The binder covers a largely hydrophobic surface of its target, made of helices, the edge of a β-sheet and nearby loops. The target is a 3-hydroxyacyl-ACP dehydratase FabZ family protein from Burkholderiales, possibly one domain of it, and the binder is a nanobody.

Target sequence: MNFDAAHILHVMPQRYPMLLIDRFEALPDPERGLAFKNITLNEPCYQHVQGTPVADEMLAYPLALLLESFGQGVGLLLSQQGFLAQTQEQWAVVFGEFIGVEVKGGAYPGDRLRHEIKLDLVSATMAVASGETRVGERSIVSYRSVKVFRVPHATLVRELSDA

Starting nanobody: QVQLQESGGGLVQPGGSLRLSCAASGSTSGFFFAGWYRQPPGKQREWVATILHGHSIVYADSVKGRFAISRDNAKNTVYLQMNDLKPEDTAVYYCNAIFGGLESWGQGTQVTVSS

Modelled complex:
Amino acid sequence: MNFDAAHILHVMPQRYPMLLIDRFEALPDPERGLAFKNITLNEPCYQHVQGTPVADEMLAYPLALLLESFGQGVGLLLSQQGFLAQTQEQWAVVFGEFIGVEVKGGAYPGDRLRHEIKLDLVSATMAVASGETRVGERSIVSYRSVKVFRVPHATLVRELSDA
Amino acid sequence: QVQLQESGGGLVQPGGSLRLSCAASGSTSGFFFAGWYRQPPGKQREWVATILHGHSIVYADSVKGRFAISRDNAKNTVYLQMNDLKPEDTAVYYCNAIFGGLESWGQGTQVTVSS
Repeated sequence: MNFDAAHILHVMPQRYPMLLIDRFEALPDPERGLAFKNITLNEPCYQHVQGTPVADEMLAYPLALLLESFGQGVGLLLSQQGFLAQTQEQWAVVFGEFIGVEVKGGAYPGDRLRHEIKLDLVSATMAVASGETRVGERSIVSYRSVKVFRVPHATLVRELSDA
Repeated sequence: QVQLQESGGGLVQPGGSLRLSCAASGSTSGFFFAGWYRQPPGKQREWVATILHGHSIVYADSVKGRFAISRDNAKNTVYLQMNDLKPEDTAVYYCNAIFGGLESWGQGTQVTVSS
């Protein structure tokens, strides 16, 4: 099941500046999915960048946001699996520990993050995912194990709003 | 505008412990994301640990089991408890944090592990 922006907004509780997925694409294997985030110069994380020349490392997309973006992709894939099946409006995912995260490179304005996601385990209250993030042909981050739990949607919205 | 200030670095013997602090100042009521990086002598800055939204924690493999990241939102402070320190942990440690999408970096604090 592919999600356009309207479907993503329907499923995901996150909003600006913390909604970090632009597109989601289902794969033939229902336990796999693709999630995408375009990185632009107009991202909030670049509002402090001034002057010229600008060092390349100042333009790297923050790792924390990249990891959050991958996690949001996992959440979208889980929504297709019925992990939020009681009512999607009542439940959201909260991430536990990421294990085996390897940073191989970075992403910059003009790049598109491609999160390739696989669900390794899905139970009533938790799931485990693995995958990697690519920019073009480059693998920039890999994830051996990401554990996620479901929580009431209202709890997640309050945490995002306190920002 | 948010400013970050690290503290707690110093000289420690192998096997020892240090706790780094990163205090945020400015108009904010909490971290969305926070993390620690380090730059060993003559090497590139490398990632150490991150707290994601919703309190999820991610560690680099080289520090997992020895380091613990935490935060105190009431004090706008992020901590890195470093245990079982090794000579290869010697580096300048930088914190960063993201508030409302804006990334901020501290100035760094030196950690030296030597006999």

Numbering runs sequentially along each chain and follows no antibody scheme. All structures and binding changes here are computed, not measured. Each round alters the working design, the best one so far.

## Round 1: all three loops

Problem: What do F33→Y in CDR1, L52→F in CDR2 and G101→L in CDR3 do together?

Solution: The variant is predicted to bind far more weakly. Y33 hydrogen-bonds to target E68 but loses M18, while F52 trades target A64 for L67 and F95. L101 gains packing but gives up glycine's backbone hydrogen bond to target C45. That loss may matter, though no substitution can be blamed individually.

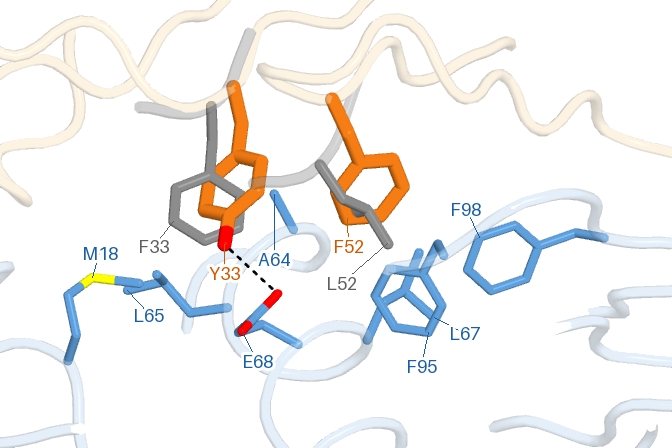
F33→Y and L52→F near target M18, E68 and F95, with old side chains gray, new ones orange and target residues blue. In every panel, a dashed line is a polar contact in that particular model; the text goes by what most predictions agree on, which may be fewer bonds.

## Round 2: position 100

Problem: How does G100→Y, which adds a ring to CDR3, fare?

Solution: It ranks about level. Glycine only grazes target P17 and P44, whereas tyrosine rests against P17. Contacts with target H48, E159 and A163 disappear, perhaps offsetting the gains. The starting design stays.

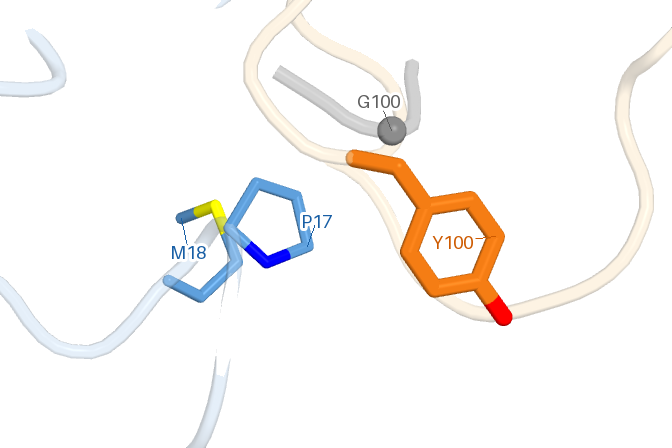
G100→Y beside target P17 and M18.

## Round 3: position 29

Problem: Does S29→R in CDR1 change anything?

Solution: Predicted binding is essentially unchanged. Serine's hydrogen bond to the backbone of target D162 goes, and arginine finds no lasting partner, so that bond seems dispensable. The substitution is not kept.

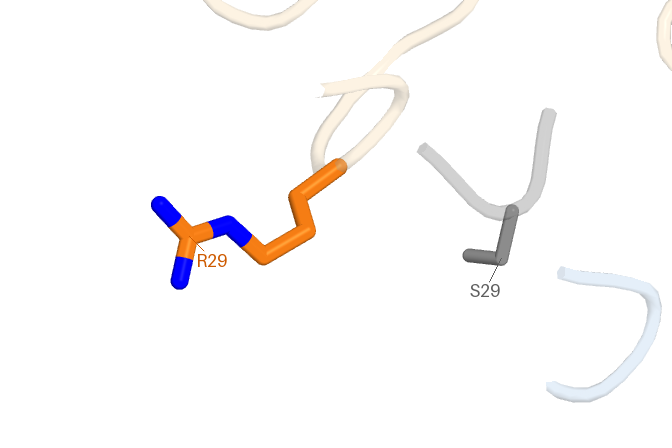
S29→R, with the old binder laid onto the new pose and no target residue close enough to draw.

## Round 4: position 52

Problem: What follows from L52→M in CDR2?

Solution: The variant is predicted to bind more tightly and becomes the working design. Leucine touches target A64 and F98; methionine leaves A64, keeps F98 and reaches L67, E68 and F95. Its flexible, unbranched chain probably fits better between helix and strand. Binder H53 also gains a hydrogen bond to target E68.

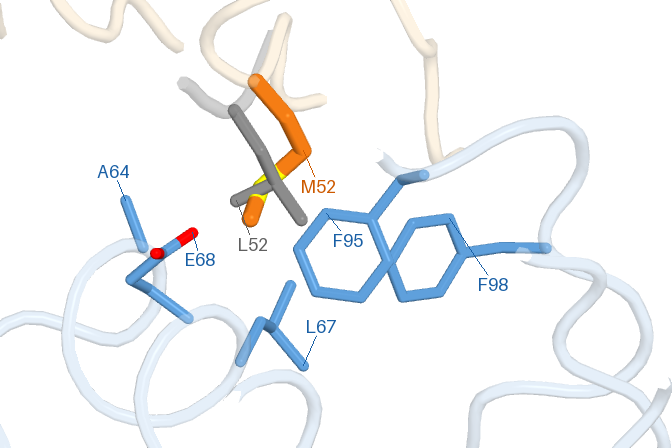
L52→M among target A64, L67, E68, F95 and F98.

## Round 5: position 101

Problem: What is the effect of G101→S in CDR3?

Solution: It ranks lower and is dropped. Serine keeps the backbone hydrogen bond to target C45 and adds contact with P17 and P44, while binder S56 loses target F98. These contacts hardly explain the decline; the loop may need glycine's backbone freedom.

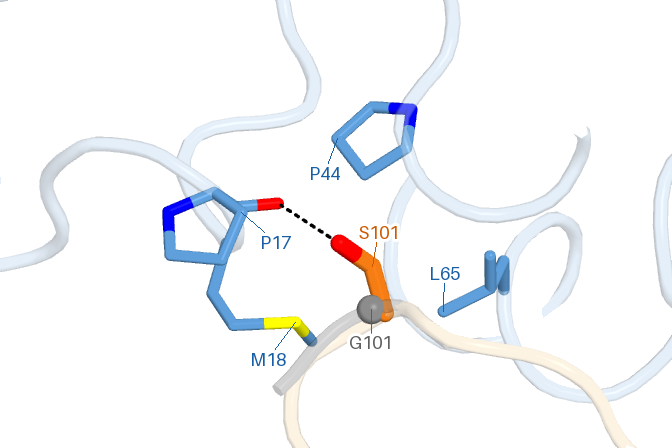
G101→S near target P17, M18, P44 and L65.

## Round 6: positions 58, 100 and 102

Problem: How does V58→A in CDR2 fare alongside G100→P and L102→R in CDR3?

Solution: The trio comes out far behind in the prediction. A58 only brushes valine's partners, target F98 and V101, and P100 scarcely reaches target P17. R102 keeps target H48 but loses Q47. Proline's rigidity or arginine's charge could be costly, but this round cannot separate the causes.

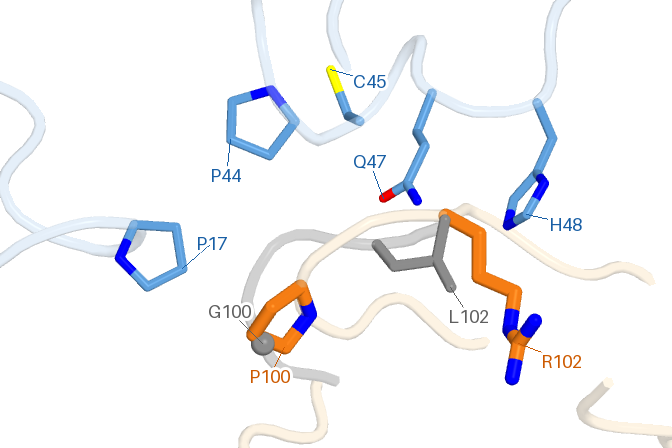
L102→R and G100→P near target P17, Q47 and H48.

## Round 7: positions 32, 33 and 58

Problem: What happens with F32→N and F33→L in CDR1, plus V58→S in CDR2?

Solution: The combination is predicted to impair binding and is set aside. Neither residue at 32 holds a stable contact, and L33 exchanges target E68 for L65. S58 keeps target F98 but loses V101. A polar hydroxyl may suit that greasy patch poorly, though its effect is not isolated.

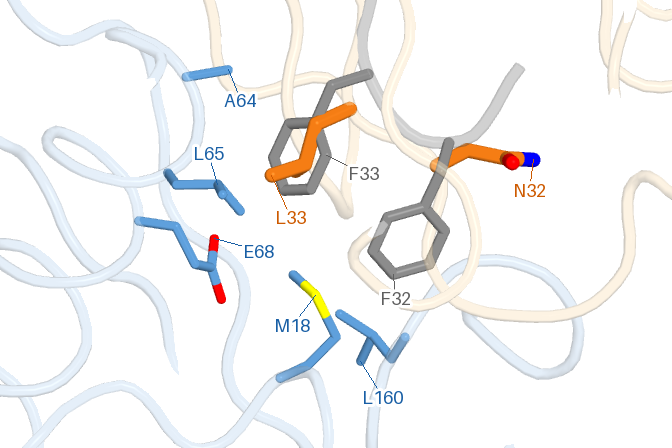
F33→L and F32→N near target M18, A64, L65 and L160.

## Round 8: position 58

Problem: What does V58→A do alone?

Solution: It comes out ahead in the prediction and joins the working design. Alanine keeps target V101 and releases F98, whose backbone now hydrogen-bonds to that of binder I57. Binder T50 gains target A64 and L67, although M52 loses target E68 and F95.

The smaller side chain plausibly lets CDR2 settle against the strand. The same backbone bond appears in rounds 6 and 7, where the other changes presumably outweigh it.

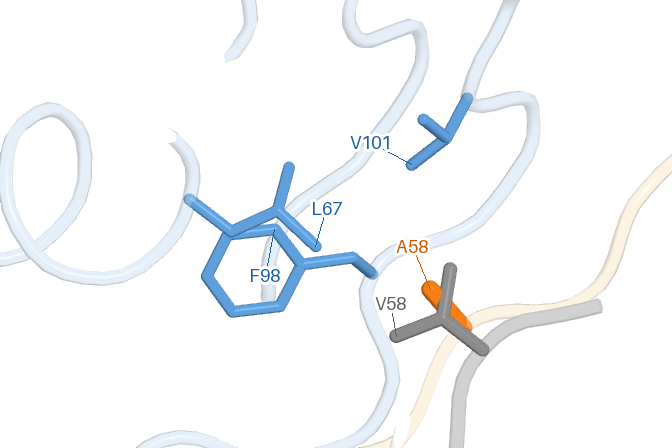
V58→A beside target L67, F98 and V101.

## Round 9: position 33

Problem: How does F33→L fare by itself?

Solution: The ranking holds about steady. Leucine retains target M18 and A64 while losing L65 and E68, which suggests that an aromatic ring is optional here. F33 stays for the next round.

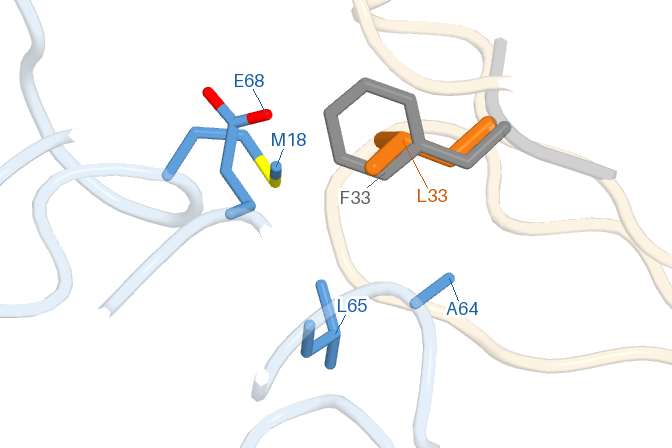
F33→L facing target M18, A64, L65 and E68.

## Round 10: positions 33, 57 and 100

Problem: What comes of combining F33→K, I57→K and G100→Y across the three loops?

Solution: The variant ranks far lower and is discarded. It yields no reliable bound arrangement, so its contacts are unknown. G100→Y was neutral earlier, which casts suspicion on the lysines. K33 in particular would put a charge where phenylalanine meets hydrophobic target M18, A64 and L65.

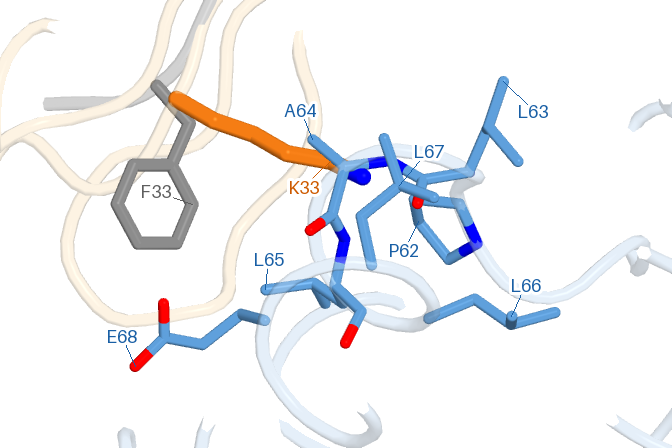
F33→K laid onto the earlier design's pose, beside target P62 through E68.

## Round 11: position 53

Problem: Does H53→A in CDR2 matter?

Solution: The prediction hardly moves. Histidine lies against target L160 and alanine has no persistent contact, so this packing seems to contribute little. The working design keeps H53.

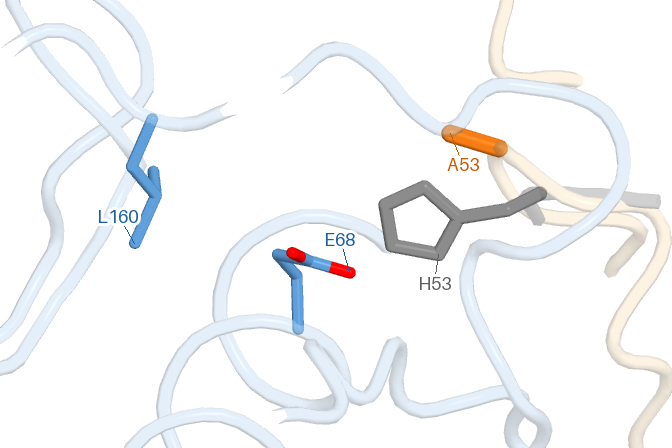
H53→A near target E68 and L160.

## Round 12: position 103

Problem: Where does E103→Y in CDR3 leave the design?

Solution: It finishes roughly even and is not adopted. Tyrosine preserves glutamate's contact with target P62 and adds C45, but target L65 and F95 lose contacts elsewhere. The negative charge appears unnecessary.

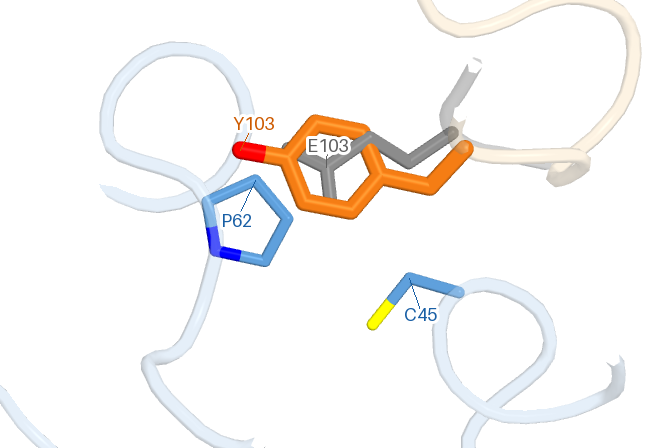
E103→Y beside target C45 and P62.

## Round 13: position 98

Problem: What does I98→G do in CDR3?

Solution: The variant is predicted to bind more weakly, so I98 stays. Isoleucine sits against target P62 and L65, and glycine holds neither. Binder F33 shifts its contacts from target M18 and E68 to P62, apparently without making up for the missing hydrophobic side chain.

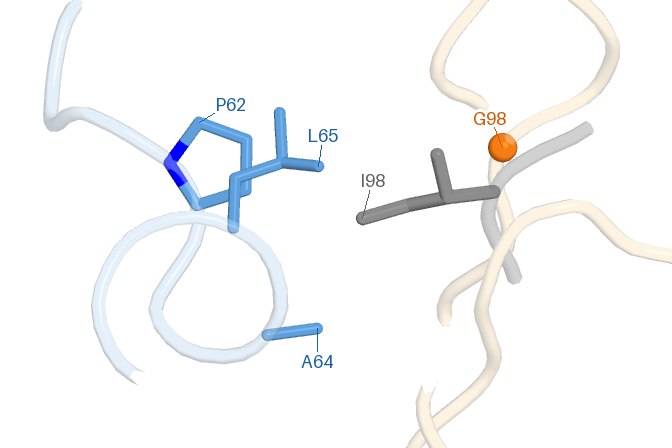
I98→G near target P62, A64 and L65.

## Round 14: position 52 again

Problem: How does M52→W compare?

Solution: It is predicted to impair binding severely, and M52 remains. Tryptophan keeps target L67 and F98 and adds a hydrogen bond to E68. However, binder T50 loses target A64 and L67, and binder Y59 loses target E97. The rigid ring may prop CDR2 away, an idea consistent with F52 in round 1.

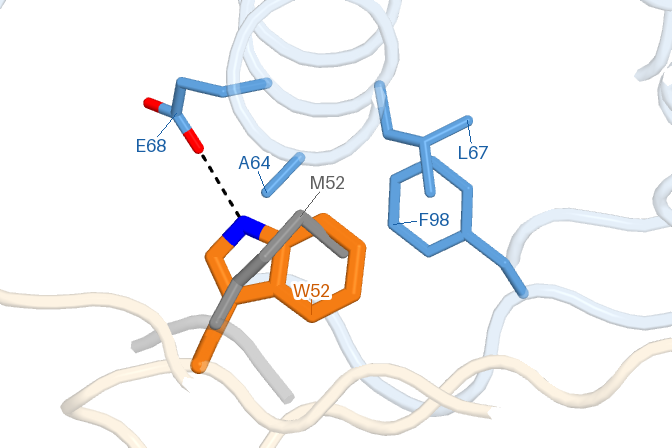
M52→W among target A64, L67, E68 and F98.

## Round 15: positions 31, 33 and 56

Problem: What results from F31→M and F33→L in CDR1 with S56→A in CDR2?

Solution: The set is predicted to improve binding and is carried forward. M31 keeps phenylalanine's contact with target M18, and L33 holds target M18, A64 and E68 but loses L65. A56 gives up serine's hydrogen bond to the backbone of target F95 and nestles against both F95 and F98. Since F33→L alone is neutral, the gain probably involves the other substitutions or the combination.

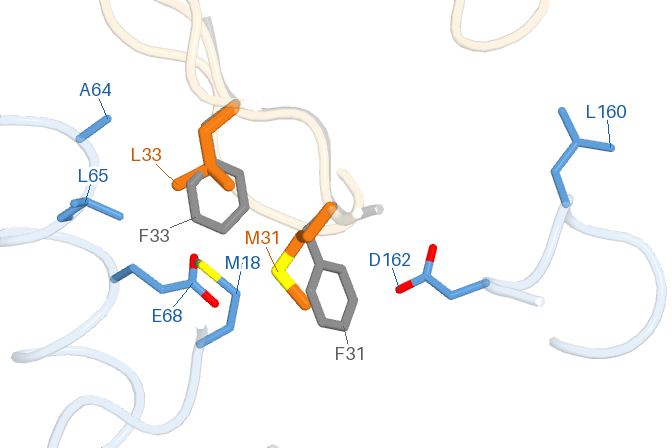
F33→L and F31→M near target M18, A64, E68 and L160.

## What this target wants

The best design overall carries F31→M, F33→L, L52→M, S56→A and V58→A. It ranks far higher than the start, with a confidently predicted interface.

Final nanobody: QVQLQESGGGLVQPGGSLRLSCAASGSTSGMFLAGWYRQPPGKQREWVATIMHGHAIAYADSVKGRFAISRDNAKNTVYLQMNDLKPEDTAVYYCNAIFGGLESWGQGTQVTVSS

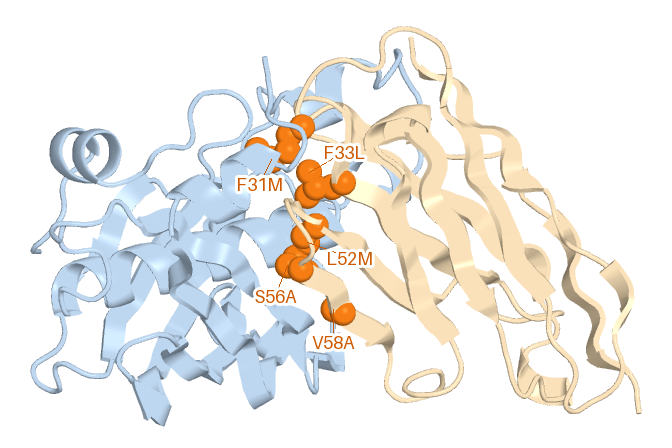
The final complex, with the target pale blue, the binder pale orange and side chains that differ from the start as orange spheres.

The predictions favor hydrophobic side chains of modest size. In CDR2, that means flexible methionine at 52 against target L67 and F98, and alanine at 58 against target V101, leaving room for binder I57 to pair with the target strand. Alanine at 56 fits beside target F95 and F98, though it is tested only in combination.

In CDR1, leucine or phenylalanine at 33 covers target M18 and A64, with methionine at 31 alongside. In CDR3, the predictions favor isoleucine at 98 against target P62 and L65, and glycine at 101, bonded to the backbone of target C45. In the framework, left unchanged throughout, W47 covers target L63, V101 and V103, while binder R45 and K64 form salt bridges with target E57 and E97 respectively.

Binder positions 29, 53, 100 and 103 tolerate the single substitutions tried. The predictions disfavor a bulky ring at 52, a side chain at 101, an empty space at 98 and, less certainly, lysines at 33 and 57.